The target, a 4'-phosphopantetheinyl transferase family protein from Rhizobiaceae (or possibly one domain of it): MGCILTQKADCGLDVEQIGRVDYRHLVPTVLAPEERSALLGLAEADRPDRFCEIWTLKEAYLKGRGLGISYPIRNISFSGFDGNRRCRVVGDERDDGSTWHFWSRPFAGAYSAAAAVRTQRDDVKFSATFIKDLP

The starting binder, a 120-residue nanobody: DVQLVESGGGLVQAGGSLGLSCAASGTIYNTYAMGWYRQAPGKQREMVATSYVNGTTNYADSAKGRFTISRDNAKNTVYLQMNSLKPEDTAVYYCNYIRYSSSSSLTLYWGQGTQVTVSS

This is the structural model for those sequences.
């Protein structure tokens, strides 16, 4: 899976296996307060999938920004999971997340995938192509 | 791999103070955070305080204003100063180390824990 670039747009992509890490111990250290509250409002059966979706969205954003491992992930807050995913970044004067567009979905039964692109355009479309066999 | 060695637990009266420390050794790289969790009998392990690699901190509501996390990066050591202790702070306190793995995911390491008992 790759990132679709429009000319000068920054972009990032992440894919993660749902449930690979026990999310419960990571929630307080990696989720923003709003994300934690929203996650705990879900039925328990839905929480692993949503955590993985949030995680891949955060990683896609970080990759698109070119940020290193020291960036405080819980300062990035995702919302809009029943519509357009969007993020808000607390305490970052260079980027508050509002110029980014996001895509996420489950795939291959057990994974979550997410993409992020920075653009002022409001007609962004995402397309995914899966490559199953490689030489 | 990563080893975490805690010290500083013990018995203290309500209103008292304790300092905990934890030294990390082994494959210490790509650090995201170090911190403290605790587990009281019959309860789930909960975060108490986290020190992120960028110097910021996060505290559980029950710890704010009473507990202070600090870190010595040269020694890979994290500290928890606990003041104004209450009986409900009684728990096993676990050191926690979180780092990125090579695949853009986090790996958690735990110490063996140190008992803190606060008598009324």
């Amino acid at each position: 899976m790759g990132c679709i670039l429009t000319q000068k747009a920054d972009c990032g992509l992440d894919v993660e296996q749902i449930g690979r890490v026990d999310y419960r111990h990571l929630v307080p250290t990696v989720l923003a307060p709003e994300e934690r509250s929203a996650l705990l409002g879900l039925a328990e059966a839905d929480r692993p999938d949503r955590f993985c979706e949030i995680w891949t969205l955060k990683e896609a954003y970080l990759k698109g920004r070119g940020l290193g491992i020291s960036y405080p992930i819980r300062n990035i807050s995702f919302s809009g999971f029943d519509g357009n995913r969007r993020c808000r970044v607390v305490g970052d004067e260079r980027d508050d997340g509002s110029t980014w567009h996001f895509w996420s979905r489950p795939f291959a039964g057990a994974y979550s995938a997410a993409a992020a692109v920075r653009t002022q355009r409001d007609d962004v479309k995402f397309s995914a192509t899966f490559i199953k066999d490689l030489p | 791999d990563v080893q975490l060695v805690e010290s500083g637990g013990g018995l203290v009266q309500a209103g008292g103070s304790l300092g905990l420390s934890c030294a990390a050794s082994g494959t210490i790289y790509n650090t995201y955070a170090m911190g403290w969790y605790r587990q009281a009998p019959g309860k789930q392990r909960e975060m108490v305080a986290t020190s992120y690699v960028n110097g910021t901190t996060n505290y559980a509501d029950s710890a704010k204003g009473r507990f202070t996390i600090s870190r010595d990066n040269a020694k890979n050591t994290v500290y928890l100063q606990m003041n104004s202790l209450k009986p409900e702070d009684t728990a096993v306190y676990y050191c926690n180390y979180i780092r990125y793995s090579s695949s853009s995911s986090l790996t958690l390491y735990w110490g063996q824990g140190t008992q803190v008992t606060v008598s009324s």

The site centered on a helical stretch of the target that includes His25, Leu26, Pro28 and Thr29, which the nanobody covered with its CDR loops and several framework residues. The long CDR3 loop reached on toward the target's Trp55, Glu59 and Arg20, while CDR1 and CDR2 met a loop carrying the target's Ile69 and Ser70. Numbering runs sequentially along each chain and follows no antibody scheme.

All structures and changes in binding described here were predicted, not measured. Each round mutated the incumbent, the best design up to that point, and was compared with it.

In the first round, Asn58→Tyr/Ile98→Lys behaved as a severely compromised binder in the prediction. No reliable pose emerged. In the starting design, CDR2's Asn58 had hydrogen-bonded to the backbone of target Pro28, and CDR3's Ile98 had rested on target Leu26 and Thr29. Burying a charged lysine there could be costly, though the pairing left the blame unassigned.

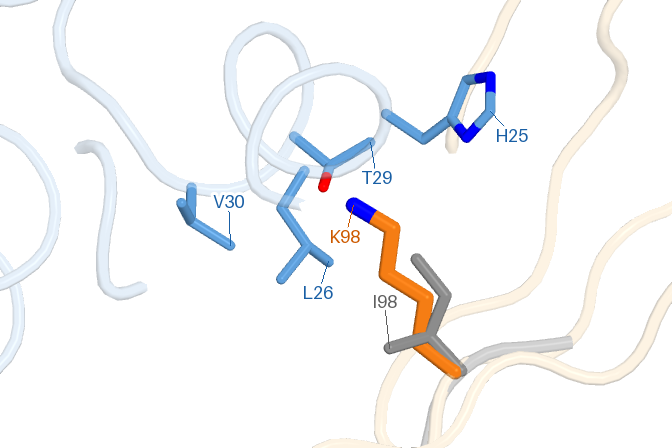
Ile98→Lys overlaid on the earlier pose near target His25, Leu26, Thr29 and Val30, with the old side chain gray, the new one orange and target residues blue. Dashes in these pictures mark polar contacts in a single prediction; the text goes by what most predictions agree on, which may be fewer bonds.

The Ile98→Val variant, modelled with the target, appeared to be a far weaker binder. It too had no dependable pose. Valine is just one carbon shorter than isoleucine, which suggested that being hydrophobic was not enough: the side chain probably had to fill the space against target Leu26 and Thr29.

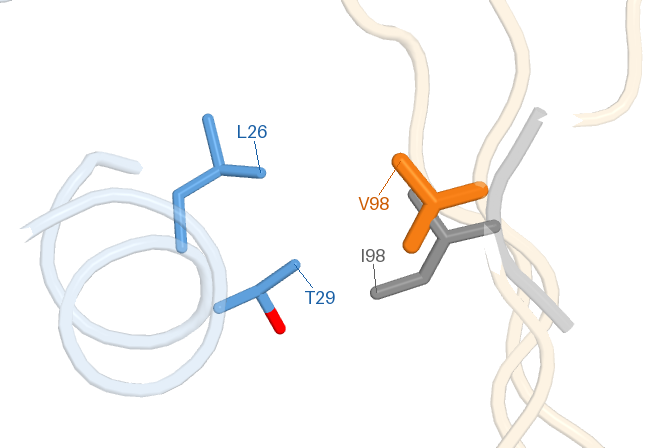
Ile98→Val beside target Leu26 and Thr29.

Predicted affinity following Asn54→Tyr/Tyr100→Leu turned out much lower. The model could not place this variant with confidence. CDR2's Asn54 had only grazed target Ser70 and Pro72, whereas CDR3's Tyr100 had lain against target Trp55 and Ile69 and hydrogen-bonded to Glu59. Leucine cannot make that bond, but added bulk at position 54 may also have hurt.

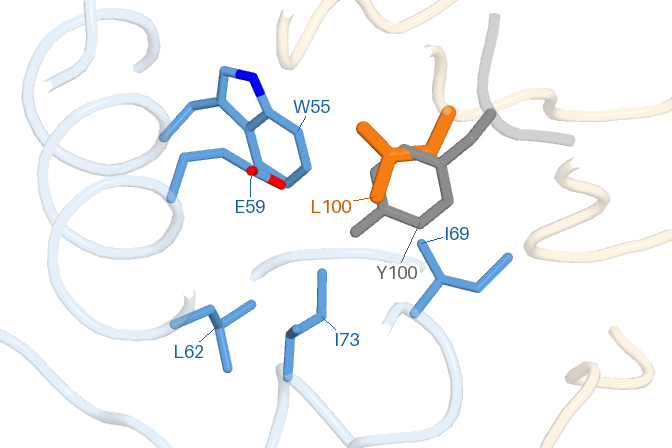
Tyr100→Leu among target Trp55, Glu59, Leu62, Ile69 and Ile73.

Set against the incumbent, Thr31→Leu came out better in predicted binding. This CDR1 position only brushed target Ile69 before and after, so its own contacts did not explain the gain. Elsewhere, the binder's Asn54 gained a hydrogen bond to the backbone of target Ser70, Tyr100 settled against target Glu59, and Ser104 bonded to that same glutamate. Meanwhile the binder's Asn30 left target Ile69, and Tyr32 lost its hold on target Val30 and the Thr29 backbone. The leucine may have acted by shifting the loops, and it was carried forward.

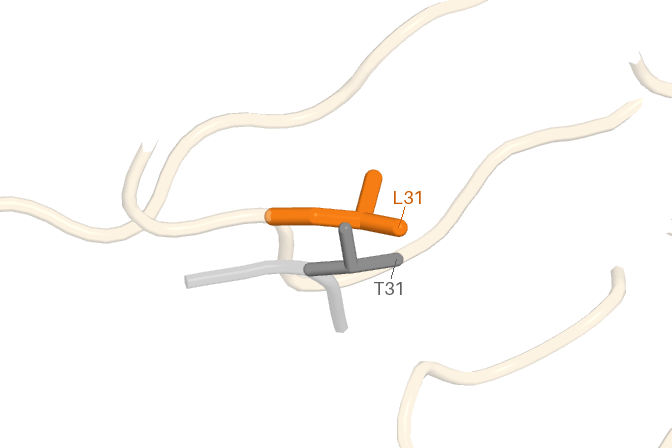
Thr31→Leu, with no target residue near enough to be drawn.

Introduced into the new incumbent, Ser103→Phe/Ser104→Leu produced a large loss in predicted binding. No credible pose was found. In CDR3, Ser103 had scarcely met the target, but Ser104 had hydrogen-bonded to target Asp14, Glu59 and Lys63, and through its backbone to Trp55. Two bulky, greasy side chains were probably a poor match for such charged surroundings.

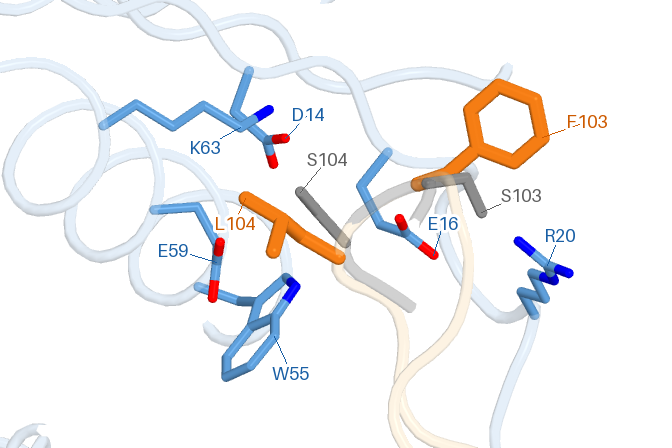
Ser103→Phe/Ser104→Leu overlaid on the earlier pose near target Asp14, Glu16, Arg20, Trp55, Glu59 and Lys63.

The modelled interface for Ser104→Gln was likely worse than the incumbent's. Glutamine is polar, yet it kept none of the serine's hydrogen bonds and only skimmed target Glu16, Trp55 and Lys63. Size seemed to matter as well as polarity, with a short side chain fitting where a long one could not.

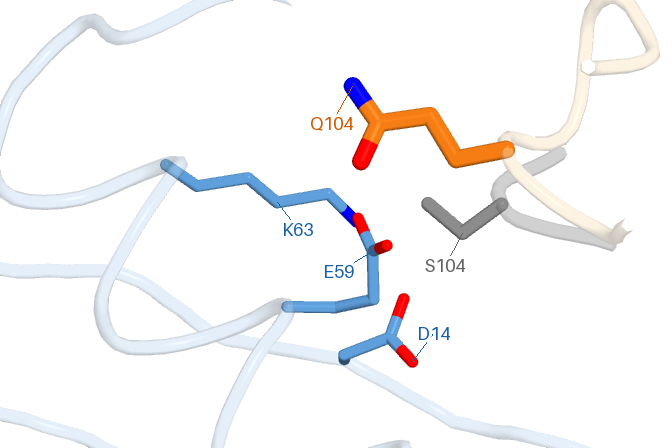
Ser104→Gln with target Asp14, Glu59 and Lys63.

Variant Tyr100→Glu was predicted to behave as a badly impaired binder. Its placement on the target was uncertain. The mutation removed the ring that had lain against target Trp55 and Ile69, and replaced a hydrogen-bond donor to target Glu59 with a negative charge likely to repel it.

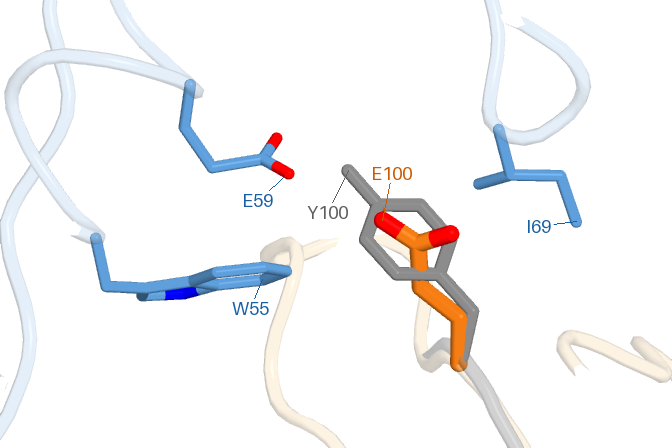
Tyr100→Glu overlaid on the earlier pose near target Trp55, Glu59 and Ile69.

Modelled in complex, Asn30→Arg/Tyr100→Ser seemed a weaker binder. In CDR1, Asn30 had made no lasting contact, and the arginine merely brushed target Ile69. Ser100 still touched Ile69 but no longer reached target Trp55 or Glu59. That shortfall was the likelier cause, although the two mutations were not separated.

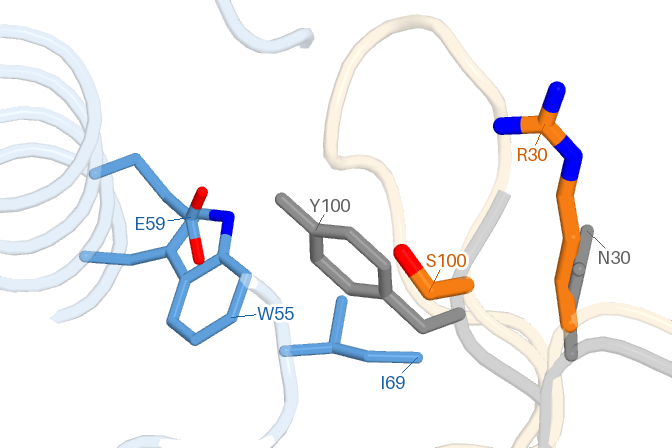
Asn30→Arg/Tyr100→Ser, shown with target Trp55, Glu59 and Ile69.

Computed affinity after Tyr32→His/Tyr52→Asp fell sharply. The variant had no trustworthy pose. Both tyrosines had leaned on target Thr29, with CDR1's Tyr32 also touching target Ile69 and CDR2's Tyr52 bonding to the Thr29 backbone. Smaller, more polar replacements plausibly left that part of the helix poorly covered.

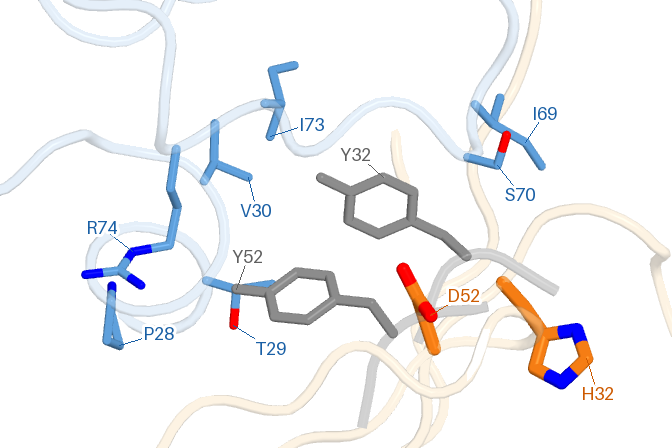
Tyr32→His/Tyr52→Asp overlaid on the earlier pose near target Pro28, Thr29, Val30, Ile69 and Arg74.

Compared with the incumbent, Tyr52→Pro was predicted to bind less well. Proline made no sustained contact, giving up both the packing and the hydrogen bond at target Thr29. The binder's Thr50 moved onto Thr29, but hydrogen bonds to target Asp14 and Arg74 disappeared elsewhere. The missing ring could account for the loss, as could proline's constraint on the backbone.

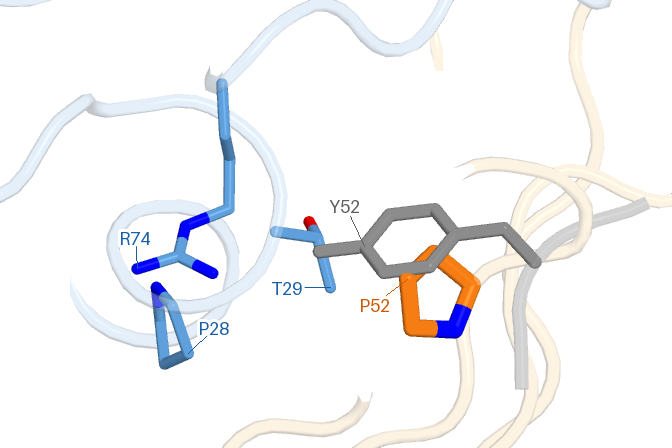
Tyr52→Pro beside target Pro28, Thr29 and Arg74.

Adding Ser105→Tyr/Leu108→Val to the incumbent brought a steep drop in predicted binding. The model settled on no convincing pose. In CDR3, Ser105 had hydrogen-bonded to target Glu16 and Arg20, and Leu108 had rested on target Leu26. Either crowding at the first position or lost reach at the second could have been responsible.

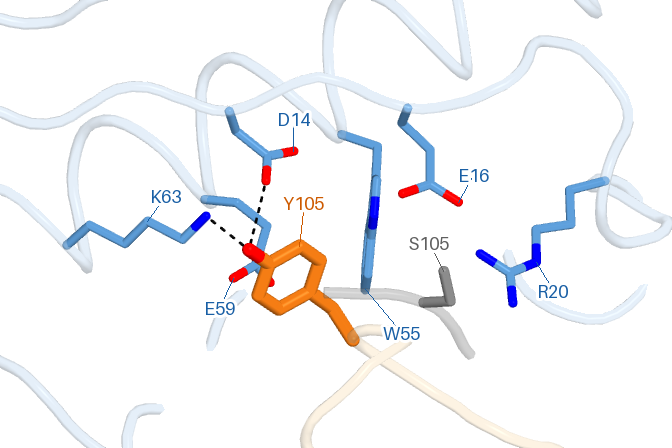
Ser105→Tyr overlaid on the earlier pose near target Asp14, Glu16, Arg20, Trp55, Glu59 and Lys63.

For Asn58→Phe, the modelled interface was about as good as the incumbent's. The asparagine's hydrogen bonds to target Arg74 and the Pro28 backbone gave way to a ring lying against Arg74. Aromatic rings pair well with arginine, so this may have been an even trade. The position could evidently hold a ring, which pointed more suspicion at Lys98 in the first round. The incumbent kept its asparagine.

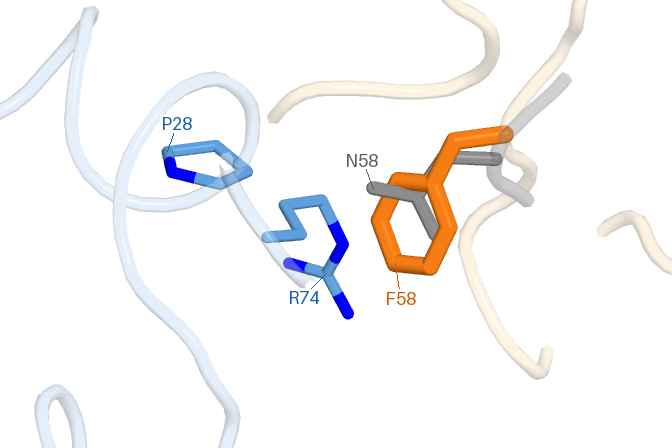
Asn58→Phe next to target Pro28 and Arg74.

Variant Leu108→Gln behaved as a poorer binder in the model. Glutamine still touched target Leu26 and even added a hydrogen bond to the backbone of target Asp22. However, the binder's Tyr100 lost its packing against target Glu59, and Ser104 lost its bond to target Lys63. The extra hydrogen bond apparently could not repay those losses and a more polar neighbor for Leu26.

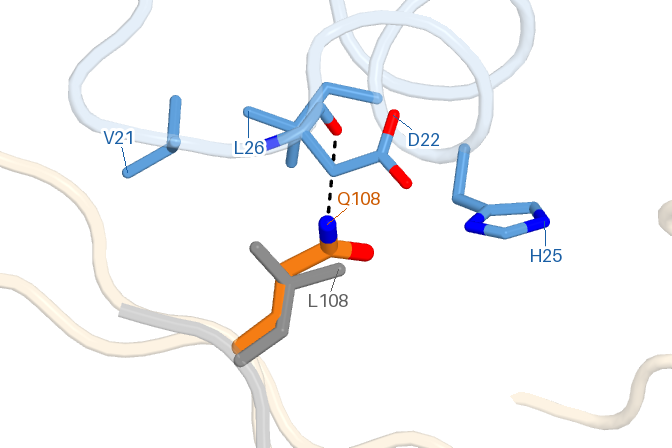
Leu108→Gln among target Val21, Asp22, His25 and Leu26.

The Tyr52→Ser/Asn54→Tyr variant, modelled with the target, looked like a much weaker binder. No pose could be trusted. The pair removed the ring from target Thr29 along with the asparagine that bonded to the backbone of target Ser70. Tyr54 had now appeared in two heavy predicted losses, but each time with a partner that could explain the result.

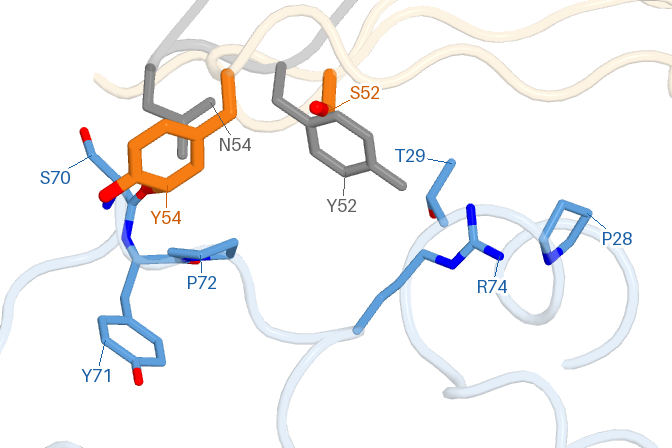
Tyr52→Ser/Asn54→Tyr near target Pro28, Thr29, Ser70, Tyr71, Pro72 and Arg74.

Predicted affinity following Tyr100→Asn turned out lower. Asparagine kept the hydrogen bond to target Glu59 and still touched Trp55 and Ile69, although it no longer lay against Glu59 itself. With so much preserved, the loss suggested that tyrosine's broad ring contributed something that a small hydrogen-bond donor could not.

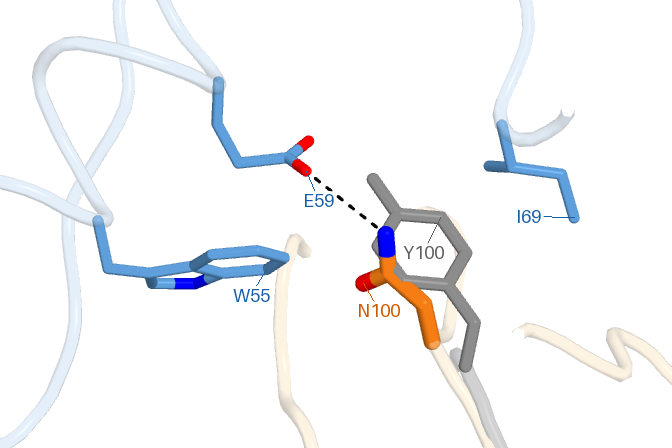
Tyr100→Asn with target Trp55, Glu59 and Ile69.

Measured against the incumbent's prediction, Ser105→Tyr alone came out far worse. The ring lay against target Glu16 and Arg20 without the serine's hydrogen bonds, and the binder's neighboring Ser104 lost its bonds to target Asp14 and Glu59. A bulky residue seemed to unseat this part of CDR3. This mutation would have been enough to explain the earlier result for Ser105→Tyr/Leu108→Val.

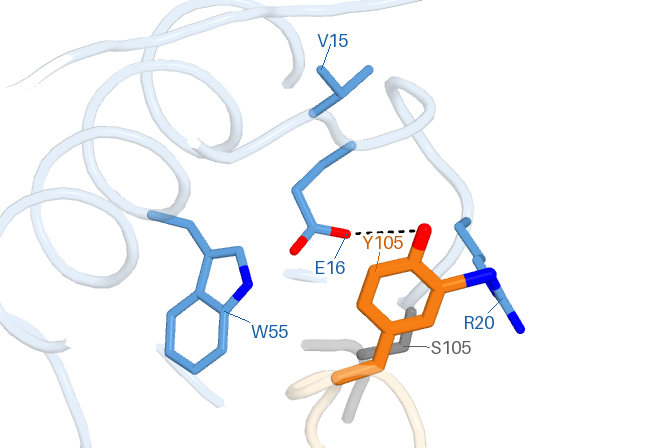
Ser105→Tyr beside target Val15, Glu16, Arg20 and Trp55.

Introduced into the incumbent, Thr50→Val/Leu106→Ile produced a large loss in computed binding. The local contacts hardly explained it. CDR2's position 50 still only grazed target Thr29, while CDR3's Ile106 kept the leucine's contacts with target Leu26 and Trp55 and added a backbone hydrogen bond to Arg20. Elsewhere, the binder's Asn58, Ser104 and Ser105 lost bonds to target Arg74, Glu59 and Arg20, respectively. Isoleucine's branching near the backbone may have reshaped the loop, but neither mutation was tried alone.

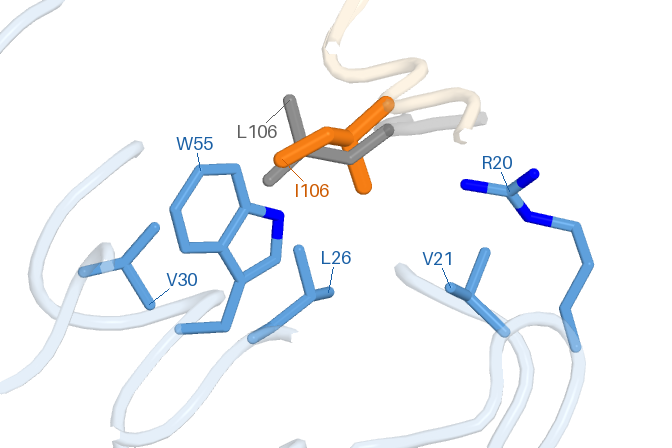
Leu106→Ile among target Arg20, Val21, Leu26, Val30 and Trp55.

The modelled interface for Tyr52→Phe/Ser105→Gly was likely better than the incumbent's. Phenylalanine gave up the hydrogen bond to the backbone of target Thr29, but stayed against that residue and also met target Arg74. The binder's Tyr32 regained its own bond to the Thr29 backbone and touched target Ile73, while Thr50 closed onto Thr29. Glycine surrendered the serine's bonds to target Glu16 and Arg20, and the binder's Ser104 and Asn58 also lost hydrogen bonds. Better packing around the helix or a more flexible CDR3 may have outweighed those losses. Neither mutation could take sole credit, and both were kept.

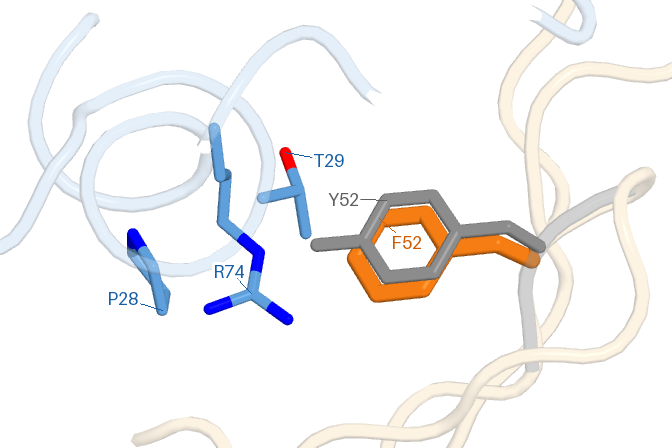
Tyr52→Phe with target Pro28, Thr29 and Arg74.

The best design overall carried Thr31→Leu/Tyr52→Phe/Ser105→Gly. It was predicted to bind far better than the start, with moderate confidence in the modelled interface.

Its sequence: DVQLVESGGGLVQAGGSLGLSCAASGTIYNLYAMGWYRQAPGKQREMVATSFVNGTTNYADSAKGRFTISRDNAKNTVYLQMNSLKPEDTAVYYCNYIRYSSSSGLTLYWGQGTQVTVSS

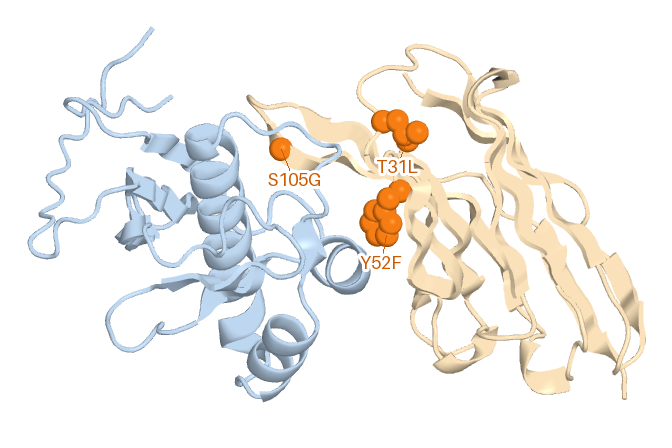
The final complex, with the target pale blue, the binder pale orange and the side chains that differ from the start as orange spheres.

Taken together, the predictions favored close, largely hydrophobic coverage of the target helix from His25 to Thr29. On the binder, that meant isoleucine at 98, leucine at 106 and 108, and an aromatic ring at 52, whose hydroxyl appeared dispensable. The binder's Tyr32 and framework residues Tyr37, Met47 and Trp110 completed the cover, though none was varied alone. At binder position 100 the predictions favored tyrosine, offering a ring to target Trp55 and Ile69 and a donor to Glu59. Position 58 accepted asparagine or phenylalanine beside target Arg74, Asn54 bonded to the backbone of target Ser70, and leucine at 31 helped for reasons that seemed indirect.

Near the target's charged cluster of Asp14, Glu16, Arg20, Glu59 and Lys63, the predictions favored small residues at binder positions 104 and 105. Room may have mattered more than any particular hydrogen bond, since Ser104 ended up bonding only through its backbone, to target Arg20. The changes to avoid, by these predictions, were bulk at those two positions, a negative charge facing target Glu59, a polar residue at binder position 108, and smaller side chains at 98 or 100 or the loss of the ring at 52.